# Shaping an antibody against a VapC family toxin

The surface this antibody covers is made of helices and their neighboring loops, with hydrophobic side chains set among charged and polar ones. It belongs to a VapC family toxin from a type II toxin-antitoxin system in Spirosomataceae. All structures and outcomes here are computed, so experiments could tell a different story.

Target sequence: MIYFDTDVLINYLIEQDSVKNQKAIQLYQEASKNGVFFCSLLCLQEAAFVLARLKVSANDIKTMVDGLMTSQTVNYDVVNYRRAIELARKIGFQNINDCIHTALAETHCKELYTFNQSDFKKIQKHTQLK

Starting antibody variable domains: VH: EVQLQESGPSLVKPSQTLSLTCSVTGDFIVFNTWSWIRKFPGNKLEYMGYISLLGRTYYHPSLKSRISITRDTSKNQYYLQLNSVTTEDTATYYCASLNEIVWGAGTTVTVSS VL: DIVLTQSPATLSVTPGDSVSLSCRASQSVENLFHWYQQKSHESPRLLIKYATTLASGIPSRFSGSGSGTDFTLSINSVETEDFGMYFCQQAYSRLLTFGGGTKLEIK

Numbering runs sequentially along each chain. Antibody residues are marked heavy-chain or light-chain, and other numbered residues belong to the target. At the start, the heavy-chain binding loops (CDRs) reach Ile14, Glu15, Asp60 and Thr63, while the light chain lies mostly along the helix bearing Val19, Gln22, Lys23 and Gln26. Each round is compared with the current lead, the best design so far.

## The heavy-chain loops and CDR-L2

What happens when heavy-chain F31M, L53M, L54T and N99Q are made together? They are predicted to strengthen binding greatly, and the result becomes the current lead.

In CDR-H1, heavy-chain Met31 packs against Thr63, Met64 and Gly67, where phenylalanine has no stable contact. In CDR-H2, heavy-chain Met53 settles on Leu13, whereas leucine only grazes the target, and position 54 shifts from Ile14 to Val56. Heavy-chain Gln99 in CDR-H3 keeps the asparagine's contacts with Ile25 and Gln29. Heavy-chain Arg71 also gains a salt bridge to Asp60, though some contacts elsewhere lapse. Flexible methionines may suit this uneven surface, but no single mutation can be credited.

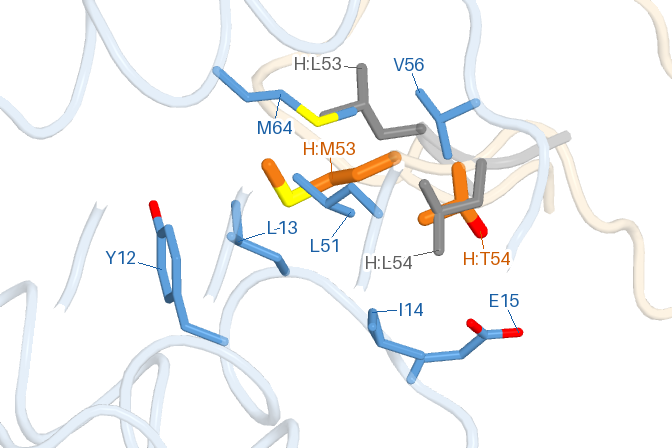
Heavy-chain L54T and L53M near Leu13, Ile14 and Val56, with the old binder laid onto the new pose, old side chains gray, new ones orange and target residues blue. Here and below, any dashes link polar atoms that lie close in one sampled model; the text goes by what most predictions agree on, which may be fewer bonds.

How does light-chain Y50R, in CDR-L2, fare? It is expected to hurt badly and is dropped. The tyrosine rests against Gln26, but with arginine the antibody has no reliable modelled pose. A flat ring probably supports this contact better than a flexible, charged side chain.

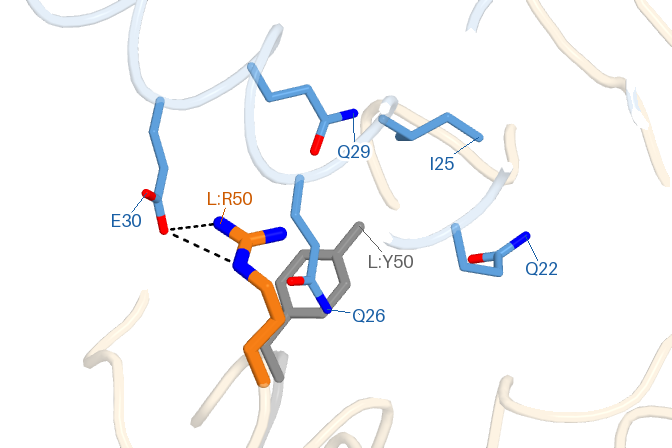
Light-chain Y50R near Gln22, Gln26 and Glu30.

What does heavy-chain T54W do? Predicted binding weakens sharply, so threonine stays. Tryptophan keeps the Val56 contact, adds Ile14, Asp60 and Met64, and hydrogen bonds to Glu15. However, heavy-chain Phe28 loses Thr63, and heavy-chain Val30 loses Asp60 and Met64. The bulky ring seems to make its contacts by displacing CDR-H1.

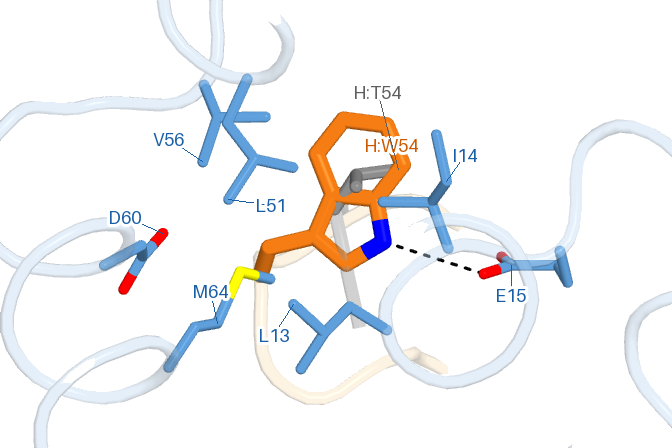
Heavy-chain T54W among Ile14, Glu15, Val56, Asp60 and Met64.

What is the effect of heavy-chain F28G? This mutation is expected to hurt and is set aside. Glycine gives up the phenylalanine's packing on Thr63, and neighboring heavy-chain Val30 and Met31 also lose contacts with that helix, despite gains elsewhere. Removing the side chain may leave CDR-H1 too loose.

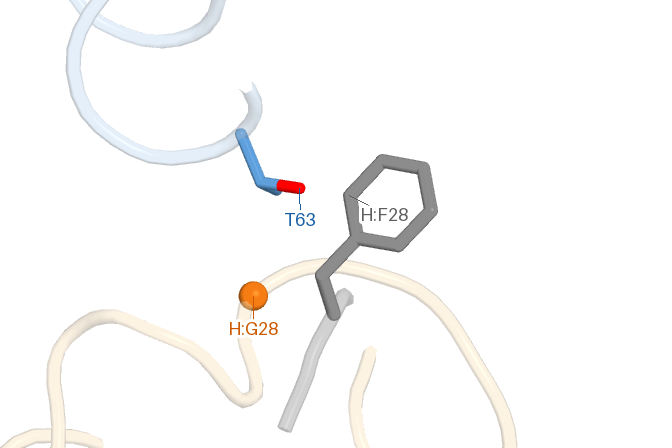
Heavy-chain F28G beside Thr63.

## Around Gln22, Glu15 and Thr63

How does heavy-chain L98V, in CDR-H3, compare with the current lead? It is predicted to strengthen binding and is carried forward. Leucine and valine both only brush Gln22 and Ile25. Light-chain Ala91 regains packing on Gln22, while heavy-chain Ser52 loses it on Glu15. The contacts offer no clear explanation, though the shorter side chain may let the loops settle differently.

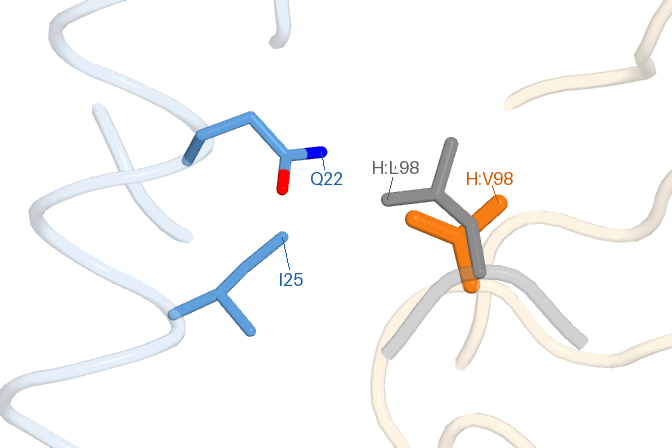
Heavy-chain L98V near Gln22 and Ile25.

What follows from heavy-chain S52A, in CDR-H2? The change is expected to help and joins the current lead. Alanine packs against Glu15, which serine hardly reaches. Heavy-chain Thr54 gains an Ile14 contact and a hydrogen bond to Glu15, and heavy-chain Met53 reaches Met64, although heavy-chain Tyr50 lets go of Glu15. Removing the hydroxyl probably allows a closer fit against the target loop.

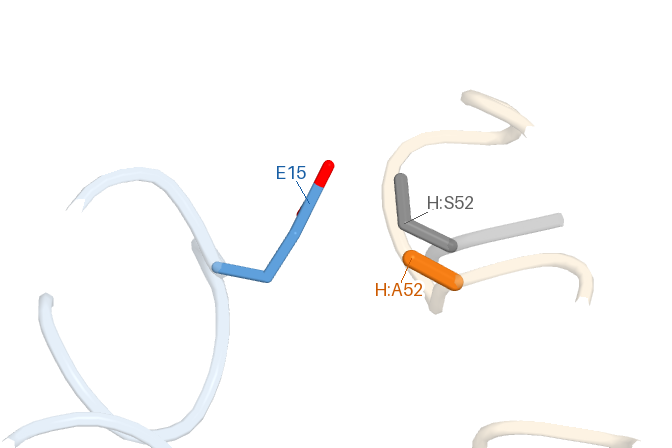
Heavy-chain S52A beside Glu15.

What comes of combining heavy-chain F28N with light-chain L95P and L96F? Together they are predicted to strengthen binding, and all three are kept.

Heavy-chain Asn28 preserves the Thr63 contact, so an aromatic ring is not needed to make it. In CDR-L3, light-chain Phe96 reaches Gln22, where leucine has no lasting contact, while light-chain Ala91 draws back. Light-chain position 95 stays off the target, though proline may stiffen the loop. A close approach between two positive charges, light-chain Lys49 and the target's Lys33, also disappears. Any of these changes could contribute.

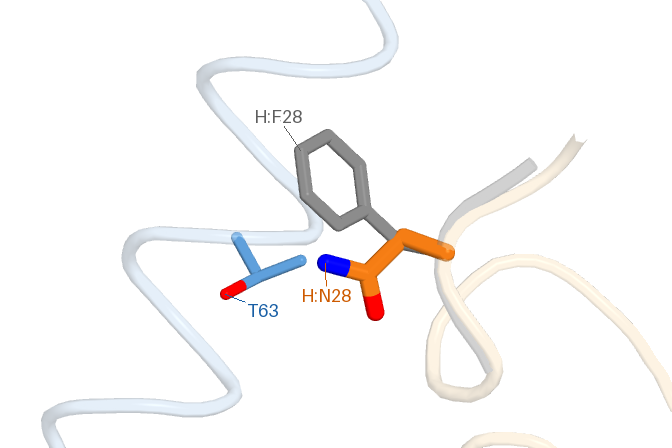
Heavy-chain F28N beside Thr63.

## The light chain along the helix

What does light-chain S56L, in CDR-L2, change? Predicted binding stays about the same, and serine is retained. Serine only skims Lys33 and leucine makes no consistent contact, so the added hydrophobic surface apparently has nothing to pack against.

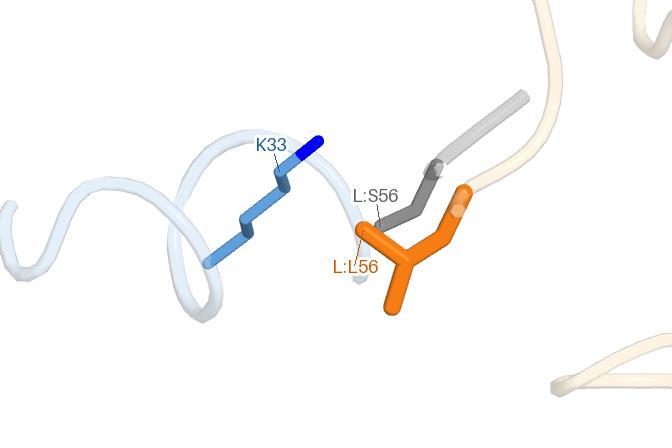
Light-chain S56L near Lys33.

How does light-chain Y92K, in CDR-L3, turn out? It is predicted to weaken binding and is not adopted. Both side chains touch Val19, but with lysine present, light-chain Arg94 loses its hydrogen bond to the Gln16 backbone. A broad ring probably covers the hydrophobic valine better than a slender, charged chain.

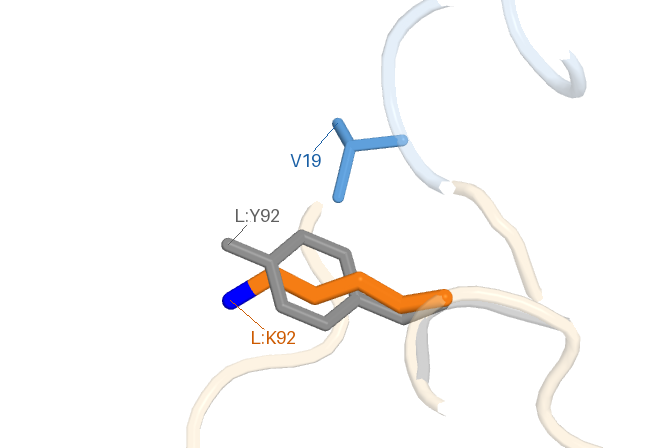
Light-chain Y92K beside Val19.

What about light-chain E30V, in CDR-L1? Expected to hurt severely, it is discarded. Glutamate forms a salt bridge with Lys23, whereas valine has no stable partner. Across the interface, heavy-chain Thr54 loses Ile14 and Glu15 as heavy-chain Tyr50 returns to Glu15. The charge pair may therefore help position the whole antibody.

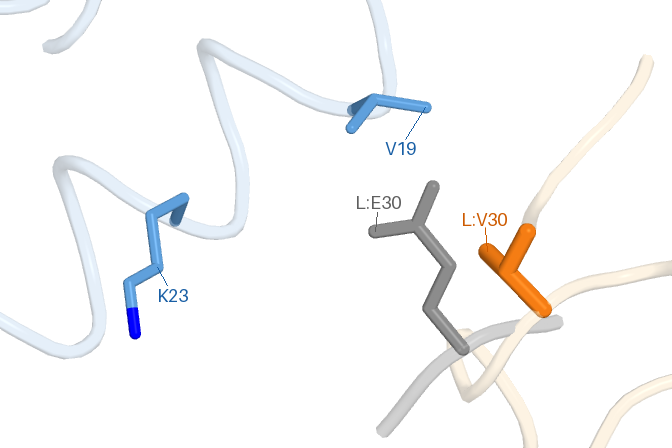
Light-chain E30V near Val19 and Lys23.

## The Thr63 helix and the Glu15 loop

What is the result of heavy-chain N28S, V30I and Y58T with light-chain A91L? The set is predicted to weaken binding greatly, leaving the current lead unchanged.

Heavy-chain Ser28 loses Thr63, and heavy-chain Ile30 keeps only Thr63 of the valine's three partners, dropping Asp60 and Met64. In CDR-H2, heavy-chain Thr58 appears too short to reproduce the tyrosine's packing and hydrogen bond with Glu15. Light-chain Leu91 packs on Gln22 more closely than alanine, but this evidently does not compensate. The blame cannot be assigned to one mutation.

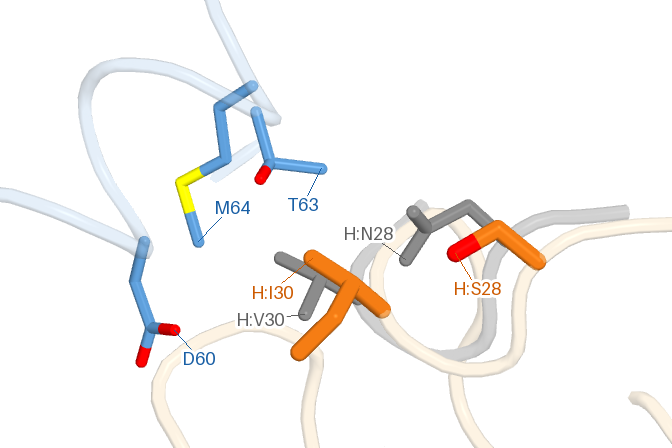
Heavy-chain V30I and N28S near Asp60, Thr63 and Met64.

How does heavy-chain M31N perform alone? It is expected to hurt, so methionine remains. Asparagine merely brushes Thr63, Met64 and Gly67, all of which methionine packs against, and contacts around Glu15 rearrange. Glycine leaves room on the helix surface that a long, nonpolar side chain probably fills better than a short amide.

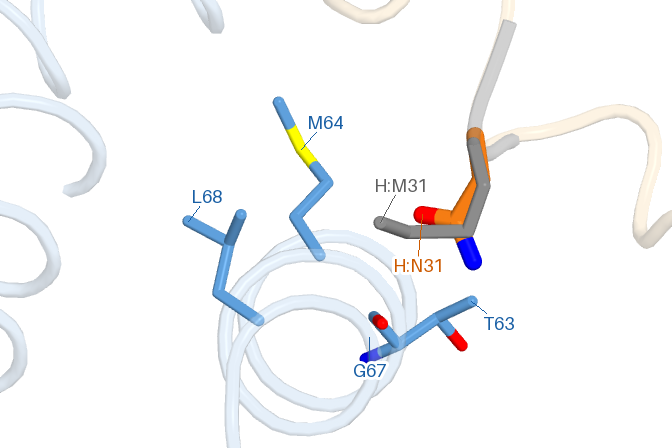
Heavy-chain M31N near Thr63, Met64 and Gly67.

What happens with heavy-chain T54E and Y58R plus light-chain Y92M and R94Q? Predicted binding weakens, and none is kept.

Heavy-chain Glu54 retains Ile14 but loses Val56, and it bonds to the Glu15 backbone instead of the side chain. Heavy-chain Arg58 replaces the tyrosine's contacts with a salt bridge to Glu15, while light-chain Met92 still covers Val19. Light-chain Gln94 hydrogen bonds to Glu15 and Ser18, giving up the arginine's bonds to the backbone of Glu15 and Gln16. An acid placed near Glu15 may offset the new salt bridge, though the effects cannot be separated.

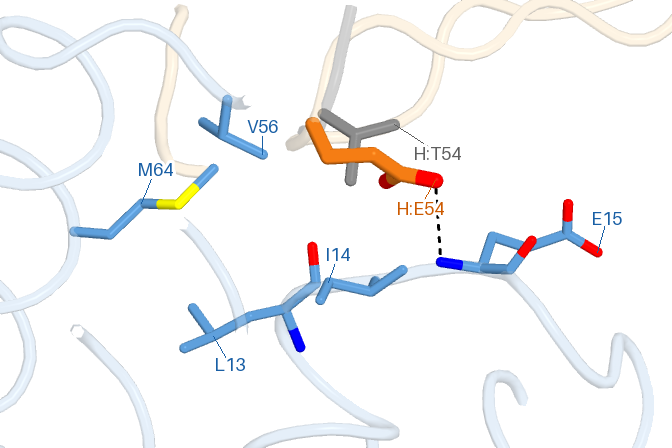
Heavy-chain T54E near Ile14, Glu15 and Val56.

## The loops of both chains

How do heavy-chain Q99V and E100Q fare alongside light-chain L32M and A91Y? They are expected to hurt badly and are left behind. In the current lead, heavy-chain Gln99 packs on Tyr12 and Ile25, and light-chain Leu32 on Val19, Gln22 and Lys23. Heavy-chain Glu100 and light-chain Ala91 lie just within reach of Gln29 and Gln22, respectively. The variant has no dependable pose, so crowding by the new tyrosine is only one possible cause.

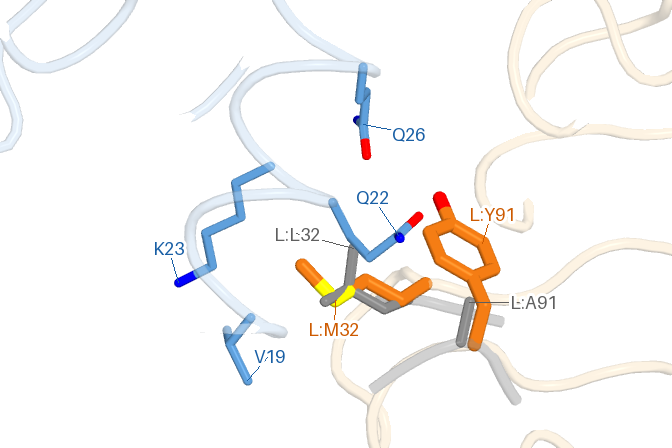
Light-chain L32M and A91Y near Val19, Gln22 and Lys23.

What do heavy-chain N28S, M31L, A52S and Y58F do together? A large loss of binding is predicted, and the current lead stands.

Both serines retreat to glancing contact, position 28 with Thr63 and position 52 with Glu15. Heavy-chain Leu31 holds Thr63 but misses Met64 and Gly67. Heavy-chain Phe58 lacks the hydroxyl that bonds to Glu15 and loses its packing there too. Only the alanine-serine exchange has been tested alone, and that comparison also favors alanine.

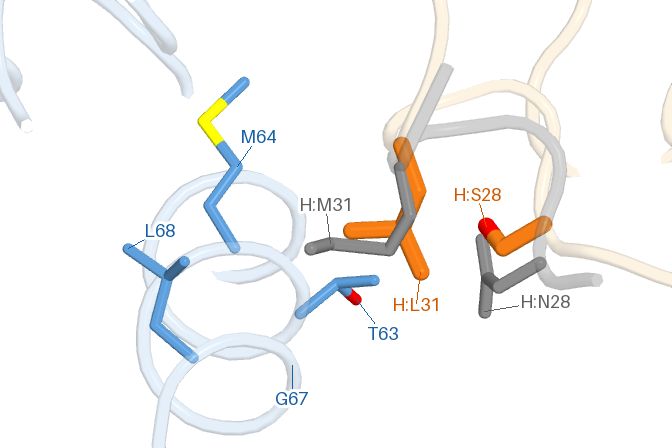
Heavy-chain M31L and N28S near Thr63, Met64 and Gly67.

What is the outcome of heavy-chain M31F, T54Y and R56H with light-chain N31H? This combination is predicted to weaken binding drastically and is rejected.

No trustworthy pose emerges. The mutations replace heavy-chain Met31 on the Thr63 helix, heavy-chain Thr54 against Ile14, Glu15 and Val56, and heavy-chain Arg56, which forms a salt bridge with Glu15 and a hydrogen bond with Gln16. Light-chain Asn31 has only slight contact with Gln26 to lose. Tyrosine may crowd the site as tryptophan appears to, but the cause remains unresolved.

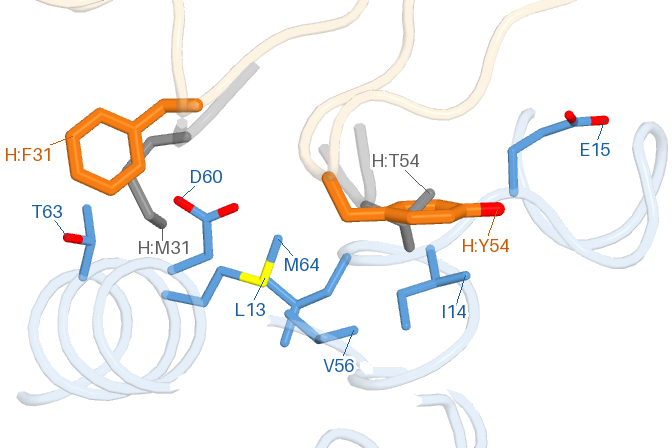
Heavy-chain T54Y and M31F near Ile14, Glu15, Val56, Thr63 and Met64.

## The whole interface

The best design comes from the seventh round and is predicted to bind far more strongly than the start, with a confidently modelled interface. It carries heavy-chain F28N, F31M, S52A, L53M, L54T, L98V and N99Q, plus light-chain L95P and L96F.

Final sequences: VH: EVQLQESGPSLVKPSQTLSLTCSVTGDNIVMNTWSWIRKFPGNKLEYMGYIAMTGRTYYHPSLKSRISITRDTSKNQYYLQLNSVTTEDTATYYCASVQEIVWGAGTTVTVSS VL: DIVLTQSPATLSVTPGDSVSLSCRASQSVENLFHWYQQKSHESPRLLIKYATTLASGIPSRFSGSGSGTDFTLSINSVETEDFGMYFCQQAYSRPFTFGGGTKLEIK

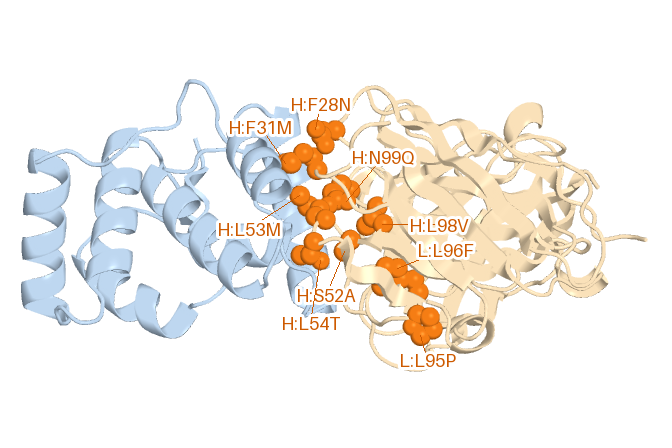
The final complex, with the target pale blue, the binder pale orange and side chains that differ from the start shown as orange spheres.

On the helix bearing Thr63, Met64 and Gly67, the predictions favor a long, flexible, nonpolar side chain at heavy-chain 31, with asparagine or phenylalanine reaching Thr63 from position 28. Heavy-chain Val30 and Met53 add packing, and heavy-chain Arg71 pairs with Asp60.

Around Ile14, Glu15 and Val56, they favor small side chains, alanine at heavy-chain 52 and threonine at 54. The best design surrounds Glu15 with hydrogen-bond donors from heavy-chain Arg56 and Tyr58 and light-chain Arg94, although these are changed only in groups.

Along the Val19 to Gln26 helix, the predictions favor an acid at light-chain 30 for Lys23 and tyrosines at light-chain 92 and 50 for Val19 and Gln26. Light-chain Leu32 and Phe96 and heavy-chain Gln99 complete the packing, with valine preferred to leucine at heavy-chain 98.

The changes to avoid, by these predictions, are a bulky ring at heavy-chain 54, glycine at heavy-chain 28, a short polar residue at heavy-chain 31, positive charges in place of those two light-chain tyrosines, and loss of the salt bridge to Lys23.